# Editing a minibinder against a rhamnogalacturonyl hydrolase

The target, an unsaturated rhamnogalacturonyl hydrolase from Bacillota: MLEMVKEAEYELLHYPKRSKLKRGMKTLAGRKQEPADKINWPNGLLAKSLVDYYMQNKNSEEARIIIKCLQKYYDRWIKKGCKMHYLDDAFSGMALIDLHAITGEEKYKKAADAMFHYLMEHETDRAGSFPYRPKQKTDYIFADGIGLVCPFLCKYGSTYQDINALNLAVTQIQNFISKGMDEKTGLPYHGYHYESGVKYGIIGWGRAVGWLMIGMAESLAYMEQSNPSYEVIKQAYRRIVDKVEAYQLEGGLYSWQLGAKEGPADTSATAMILYAIARSLDTKVLIGIHKSRMMRGREALWNCVKEGKIYGCLAECHGFSMYPQVYGAYPWSLGPALSLFVMTKEQEA

The starting minibinder, 89 residues long: MKVEITVEMSAKEIAEILRSATKEELLEAVSRTKRKYRKGKLSLKEASFLIQIIYYMLQNKDRPIEEFVRYFEEAMEGLKYGEEFEEEE

Co-folded model of the target and the binder:
């Protein structure tokens, strides 16, 4: 586990890694490289995993190193003015809020406020849902947005007592469960076109499932149980978990597309799904019948770790509905898996 | 029957071929596409596109053909305008 922590610290400060030649070629072609010190969702997953480790190991030397690493990462971005470029930058707000609580430094609160302000000003469809890429003439609501945005909104709203943040998250979640799900399988589509209501992409893309489940699990963790929407969202989440678990492979992993059980396993889909289930067992949104399948999957995922890296991670989605069949070691396996292993270490047999 | 599909074929042509194929024929087509990539006969981008289309059909043979055509056309759009795939970072 500590090798994974060191890998996450390194990746947080250096991802995305690019060759000197490749950076030069993209710059000459007018394409921009995202610098490692920029807020982005892959680093948001890494930062969250490091905070999750910190919270279980507060008195260790590793805890001190983690805080310095997180401060180095966030301070670079804050110094540049807390600029948000995309909705999915908001996932980096999860660890940022914790960094505020840990350090007491007001700059982290102000940075979280800037993220929330960006979301409050962001374009929505008529139902109040965030289009994932509105400036690229894409009129689609994605499952990804639920996991990328709603956890931050709920955590921000809970921590700083802002009902508008909570209501915005509830709107995103309820709209997606109403409009983006496949009736036959109970799994999400990648998204839907909000003007026509036509459902978009493949059904049960592993990371779309993972983001939806993380979004719902984390939001339920921060919502008050007295919230009128809590029970409705919890019951929808439990139904989704039941449907998703039916697709767990015999070895314990999940496929890159859940329904295609003959397809390659994807450690990012697995890590995200299992993290959401483990989080929900911890918050008692799920009951103990889910634990054995989660732990079997956790063990299979652990066997994919080598020298602090997790292999078998499906590459980033390109364009719309293009899922490159390239498997490697990427932050979107490493982050969720580390968070899962931290959460489940006391449950090892 | 040997399943043969290419990126130059229309969505309808591919759908007719894939819907008539058995599960075993579709899985063999995935393997054959991987071999073509390893032999340099397909780019990584082309091989990935064909493989995901075959896997879609494995899951969705019983759905209206119009859903496949819509998915195919959206995936092809992403293929044409997406960045080149990289084998590692």
């Amino acid at each position: 586990m500590l090798e994974m922590v060191k890998e996450a610290e390194y990746e947080l400060l250096h991802y995305p890694k690019r060759s000197k030649l490749k950076r030069g070629m993209k710059t000459l072609a007018g394409r921009k490289q995202e610098p490692a010190d920029k807020i982005n969702w892959p680093n948001g997953l890494l930062a969250k995993s490091l905070v999750d480790y910190y919270m279980q190991n507060k008195n260790s030397e590793e805890a001190r190193i983690i805080i310095k690493c997180l401060q180095k990462y966030y301070d670079r971005w804050i110094k540049k003015g807390c600029k948000m470029h995309y909705l999915d930058d908001a996932f980096s707000g999860m660890a940022l809020i914790d960094l505020h609580a840990i350090t007491g430094e007001e700059k982290y609160k102000k940075a979280a406020d800037a993220m929330f302000h960006y979301l409050m000003e962001h374009e929505t469809d008529r139902a109040g849902s965030f289009p994932y890429r509105p400036k690229q003439k894409t009129d689609y609501i994605f499952a990804d947005g639920i996991g990328l945005v709603c956890p931050f909104l709920c955590k921000y709203g809970s921590t700083y007592q802002d009902i508008n943040a909570l209501n915005l998250a509830v709107t995103q979640i309820q709209n997606f469960i109403s409009k983006g799900m496949d009736e036959k399988t109970g799994l999400p589509y990648h998204g839907y076109h909000y003007e026509s209501g036509v459902k978009y992409g493949i059904i049960g893309w592993g990371r779309a499932v993972g983001w939806l489940m993380i979004g719902m699990a984390e939001s339920l963790a921060y919502m008050e149980q007295s919230n009128p929407s809590y029970e409705v969202i919890k019951q929808a989440y439990r139904r989704i978990v039941d449907k998703v678990e039916a697709y767990q492979l015999e070895g314990g992993l999940y496929s890159w597309q859940l329904g295609a059980k003959e397809g390659p396993a994807d450690t990012s889909a697995t890590a995200m799904i299992l993290y959401a289930i483990a989080r929900s067992l911890d918050t008692k949104v799920l009951i103990g019948i889910h634990k054995s399948r989660m732990m079997r999957g956790r063990e299979a995922l652990w066997n994919c770790v080598k020298e602090g890296k997790i292999y078998g991670c499906l590459a980033e989605c390109h364009g719309f509905s293009m899922y490159p069949q390239v498997y490697g070691a990427y932050p979107w396996s490493l982050g969720p898996a580390l968070s899962l292993f931290v959460m489940t270490k006391e449950q090892e047999a | 029957m040997k399943v043969e599909i290419t990126v130059e074929m229309s969505a309808k042509e591919i759908a007719e071929i894939l819907r008539s194929a058995t599960k075993e024929e579709l899985l063999e087509a995935v393997s054959r596409t991987k071999r073509k990539y390893r032999k340099g006969k397909l780019s990584l981008k082309e091989a990935s596109f064909l493989i995901q289309i075959i896997y879609y059909m494995l899951q969705n043979k019983d759905r209206p053909i119009e859903e496949f055509v819509r998915y195919f056309e959206e995936a092809m759009e992403g293929l044409k305008y997406g960045e080149e795939f990289e084998e590692e970072e």

The site consists mostly of target loops, including the stretches from Trp256 to Pro264 and from His318 to Val326, along with a strand from Val198 to Tyr200. The binder meets it chiefly with its third and fourth helices. Every structure and every effect on binding here is computed by a prediction model, and none is measured.

Each mutant is built on, and compared with, the current lead, which at first is the starting design.

## 1. S48H/F85V

The binder's Ser48, in helix 3, rests on the target's Pro324 and hydrogen-bonds to the backbone of its Gln325, while binder loop residue Phe85 lies against the target's His318. What does S48H/F85V do?

The mutant is expected to be a much weaker binder. Histidine touches the target's Pro324, Gln325 and Val326 but lacks serine's hydrogen bond, and the binder's Leu44 loses Val326. Valine still reaches His318. Crowding at position 48 is plausible, though either edit could be responsible.

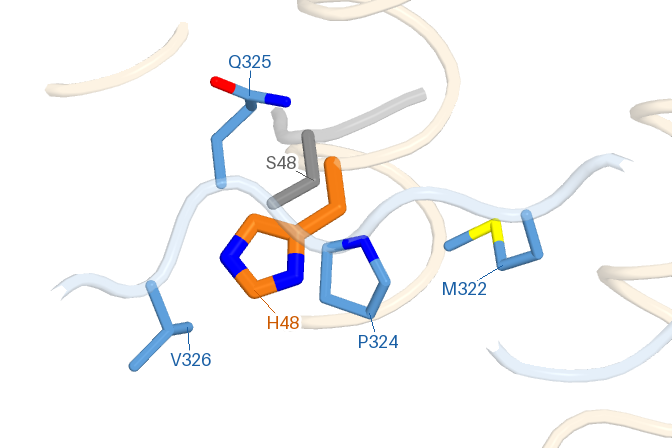
S48H beside the target's Met322, Pro324, Gln325 and Val326, with the old side chain gray, the new one orange and target residues blue. In every panel, a dashed line is a polar contact in that particular model; the description keeps to bonds found in a majority of the models.

## 2. S20G

Ser20, in the binder's first helix, has no lasting contact with the target. Does removing its side chain with S20G matter?

The edit is predicted to be neutral. Glycine makes no contact either, and although it tends to loosen helices, no such cost shows here.

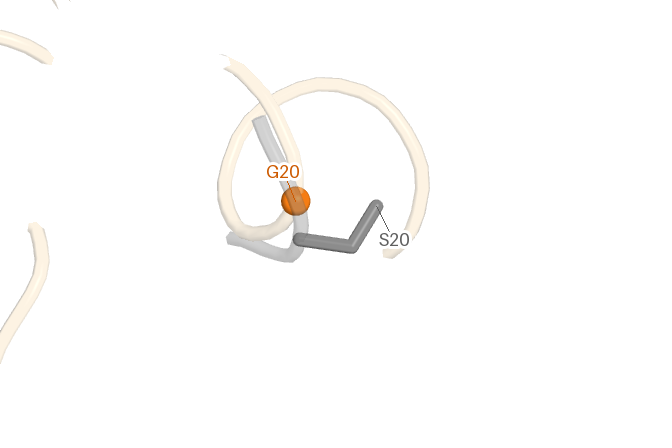
S20G, with no target residue near enough to draw.

## 3. I51Q/E86H

Ile51 in binder helix 3 leans on the target's Gln325, and binder loop residue Glu86 only grazes the target's Lys22. How does I51Q/E86H fare?

Predicted binding is essentially unchanged. Glutamine keeps the contact with Gln325, suggesting that this polar neighbor does not require a hydrophobic partner. Histidine finds no regular partner.

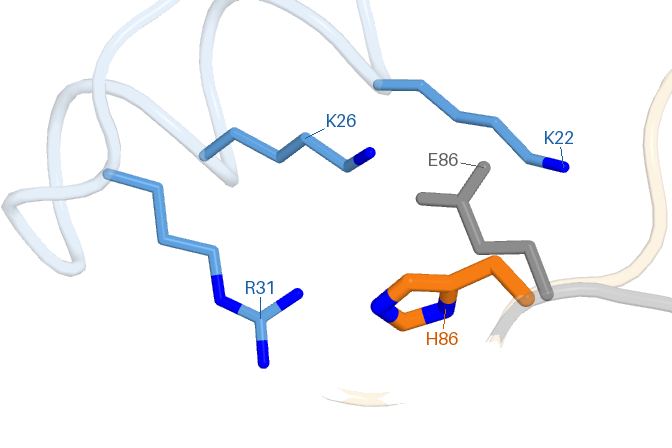
E86H with the target's Lys22, Lys26 and Arg31.

## 4. Y71M

The binder's Tyr71, in helix 4, sits against the target's Gly201 and Ile202. Can the flexible methionine of Y71M do the same job?

This mutant is expected to be a far weaker binder. Methionine only brushes those two residues, the binder shifts, and its Leu79 comes off the target's Met322. A broad, rigid ring probably seats the helix in a way that a slender chain cannot.

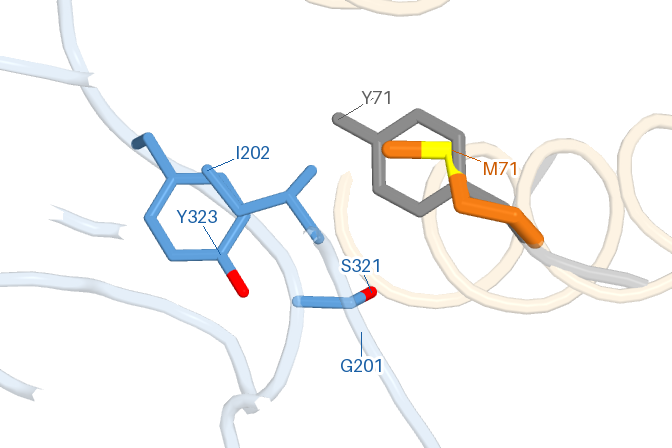
Y71M with the target's Gly201, Ile202, Ser321 and Tyr323.

## 5. Q52R/E89S

Gln52 in binder helix 3 hydrogen-bonds to the target backbone at Ser321 and Tyr323 and lies against Met322. The binder's terminal Glu89 has no stable contact. What follows from Q52R/E89S?

The pair is predicted to be strongly deleterious. The binder can no longer be placed reliably, so there are no new contacts to read. Suspicion falls on position 52, given its hydrogen bonds, but this mutant alone cannot separate the edits.

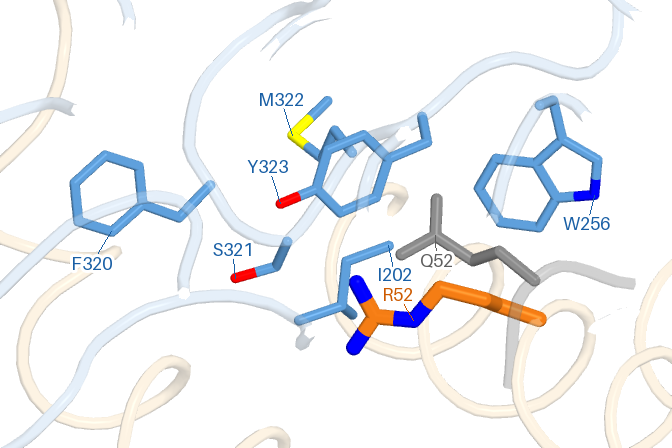
Q52R with the target's Ile202, Trp256, Phe320, Ser321, Met322 and Tyr323.

## 6. E86D

The binder's Glu86 lies at the fringe, just reaching the target's Lys22. What happens when E86D shortens it?

The predicted effect is neutral. Aspartate keeps the negative charge and the same glancing contact, which probably contributes little at either length.

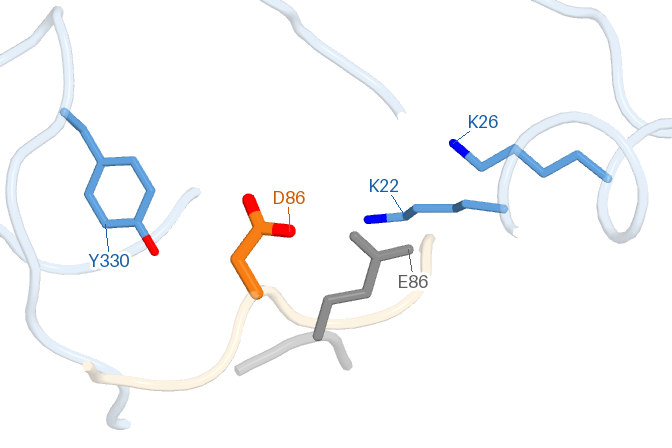
E86D with the target's Lys22, Lys26 and Tyr330.

## 7. E89W

Glu89 ends the binder chain without holding on to the target. Does the large aromatic ring of E89W change anything?

The mutant is expected to bind about as well as the current lead. Tryptophan settles on nothing, perhaps because the chain end is too mobile.

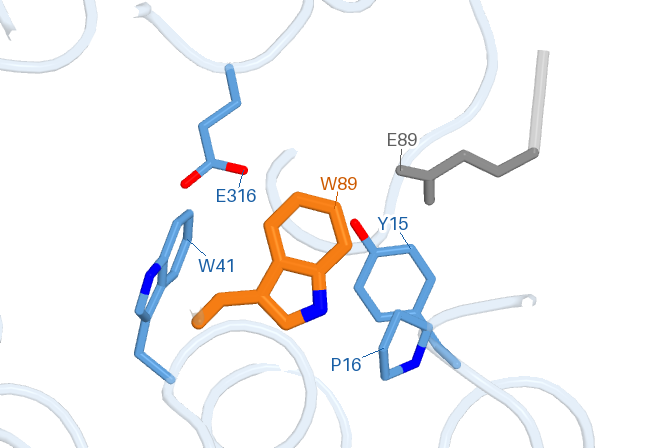
E89W with the target's Tyr15, Pro16, Trp41 and Glu316, the old binder overlaid on the new pose.

## 8. L44F/E67S

Leu44 in binder helix 3 makes a hydrophobic contact with the target's Val326, while Glu67 in helix 4 skims the target's Tyr189. What comes of L44F/E67S?

A much weaker binder is expected, and no dependable pose emerges. The old contacts do not explain so large a loss, and neither edit can be singled out.

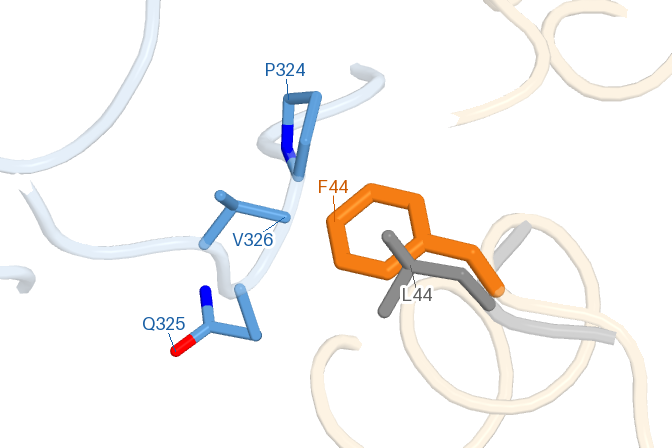
L44F with the target's Pro324, Gln325 and Val326, the mutant overlaid on the earlier design's pose.

## 9. Q52R

The binder's Gln52 bonds to the target backbone at Ser321 and Tyr323, alongside Met322. What does Q52R do on its own?

It is predicted to be highly deleterious, again leaving the binder's placement uncertain. This edit is therefore enough to account for mutant 5. Arginine can donate hydrogen bonds, but it is probably too long, or too costly to bury with its charge, where an amide fits.

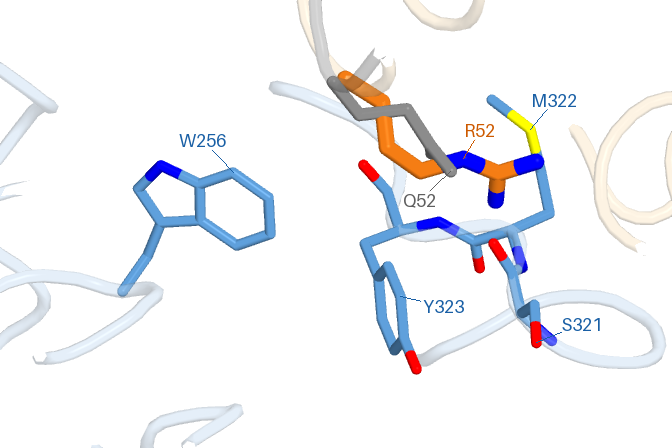
Q52R with the target's Trp256, Ser321, Met322 and Tyr323, the mutant overlaid on the earlier design's pose.

## 10. L44A

The binder's Leu44 covers the target's Val326. Is the single methyl group left by L44A enough?

The mutant is expected to be a weaker binder. Alanine has no consistent contact, and the binder's Lys23 also stops resting against the target's Glu262. Position 44 seems to need enough hydrophobic reach to meet the valine.

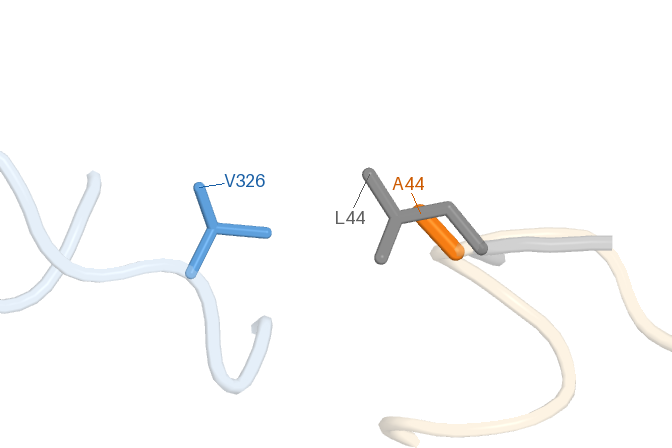
L44A with the target's Val326.

## 11. E74Q

Glu74 in binder helix 4 lies against Tyr200 on the target's strand. What happens when E74Q swaps its carboxylate for an amide?

The edit is predicted to be beneficial, and this mutant becomes the current lead. Gln74 stays on Tyr200 and hydrogen-bonds to the target backbone at Lys199 and Gly201, while its own backbone bonds to the target's Ser321. The binder's Ile51 loses its contact with the target's Gln325. The likely reason for the gain is that an amide can donate hydrogen bonds to backbone carbonyls, which a charged carboxylate cannot.

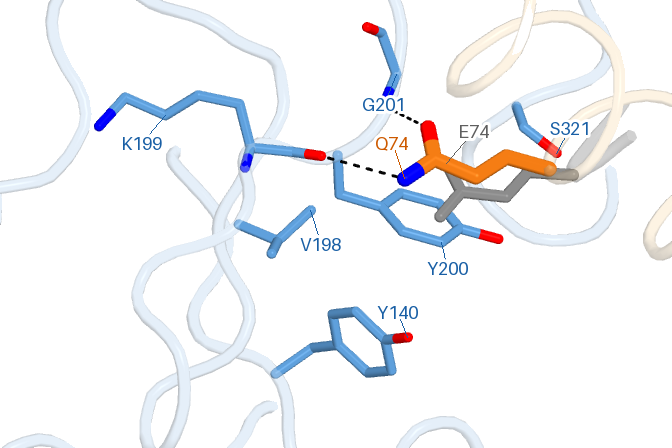
E74Q with the target's Tyr140, Val198, Lys199, Tyr200, Gly201 and Ser321.

## 12. L44F/F49Y

In the current lead, which carries E74Q, binder residues Leu44 and Phe49 rest on the target's Val326 and Met322, respectively. How does L44F/F49Y compare?

The combination is predicted to be deleterious. Phe44 touches the target's Pro324 as well as Val326, and Tyr49 stays on Met322, so lost contacts do not explain it. Either the bulkier ring at 44 or the added hydroxyl at 49 may fit poorly.

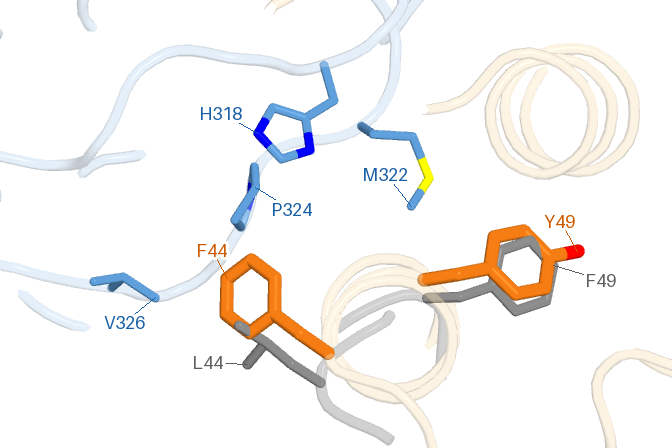
L44F/F49Y with the target's His318, Met322, Pro324 and Val326.

## 13. S48F/R70A

The binder's Ser48 sits on the target's Pro324. Its Arg70, in helix 4, now lies along the target's Val198 and Lys199 and hydrogen-bonds to the backbone of Lys199 and Gly201. What is the effect of S48F/R70A?

The mutant is expected to be a far weaker binder. Phenylalanine touches Pro324 and Val326, alanine has no lasting contact, and the pose moves. Binder Gln52 gains a contact with target Tyr323, but binder Leu44 and Tyr55 lose target Val326 and Trp256. As in mutant 1, a large residue at 48 accompanies the displacement of Leu44, which suggests crowding, though losing arginine's bonds could matter as much.

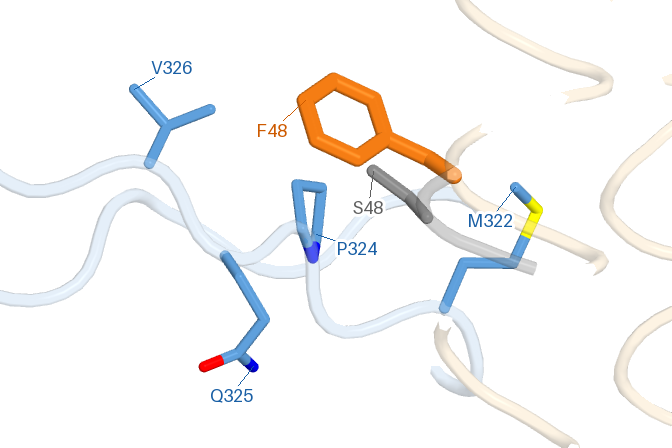
S48F with the target's Met322, Pro324, Gln325 and Val326.

## 14. Q52N/Y81E

The binder's Gln52 still bonds to the target backbone at Ser321 and Tyr323 and touches Met322, while Tyr81 in helix 4 has no regular partner. Where does Q52N/Y81E lead?

This mutant is expected to be a stronger binder and becomes the current lead. Asn52 keeps the bond to Tyr323 and nestles against that residue, giving up Ser321 and Met322. Glu81 only brushes the target's Gln136. Binder Tyr55 trades its packing against target Gly263 for a hydrogen bond to that backbone, and binder Gln59 loses its bond to target Gln257. The shorter amide may let helix 3 settle better, but neither edit is tested alone.

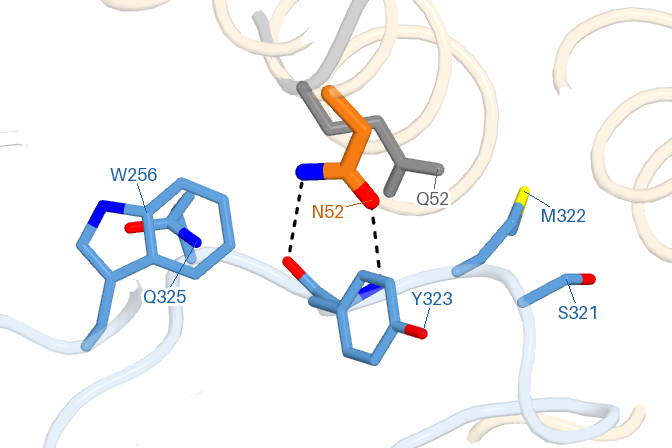
Q52N with the target's Trp256, Ser321, Met322, Tyr323 and Gln325.

## What this target wants

The best design overall carries Q52N/E74Q/Y81E. It has a confidently modelled interface and is expected to be a much stronger binder than the starting design.

Its sequence: MKVEITVEMSAKEIAEILRSATKEELLEAVSRTKRKYRKGKLSLKEASFLINIIYYMLQNKDRPIEEFVRYFEQAMEGLKEGEEFEEEE

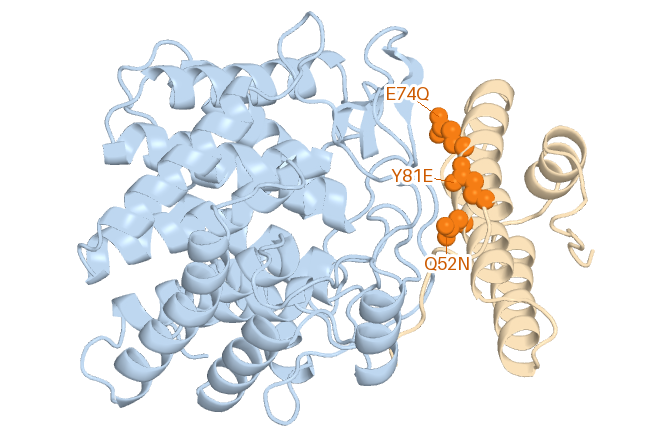
The whole final complex, with the target pale blue, the binder pale orange and side chains that differ from the start as orange spheres.

The predictions favor neutral amides facing the target's backbone: glutamine at binder position 74 for Lys199 and Gly201, and asparagine at 52 for Tyr323, the latter seen only alongside Glu81. They also favor tyrosine at binder position 71 against the target's Gly201 and Ile202, and leucine at 44 against its Val326.

With less certainty, since the evidence comes from paired edits, they favor keeping the binder's small Ser48, its Phe49 on the target's Met322, and its Arg70 along the strand. Binder Tyr55 on target Trp256 also belongs to the modelled interface, as do salt bridges from binder Lys23, Asp62, Arg63 and Glu77 to target Glu262, Lys184, Asp182 and Lys137, but none of these is edited.

The predictions argue against arginine at binder position 52, methionine at 71 and alanine at 44, and more tentatively against aromatic rings at 44 or 48. The edits at 20, 51, 86 and 89 in the neutral mutants suggest some freedom at those positions, with no predicted gain.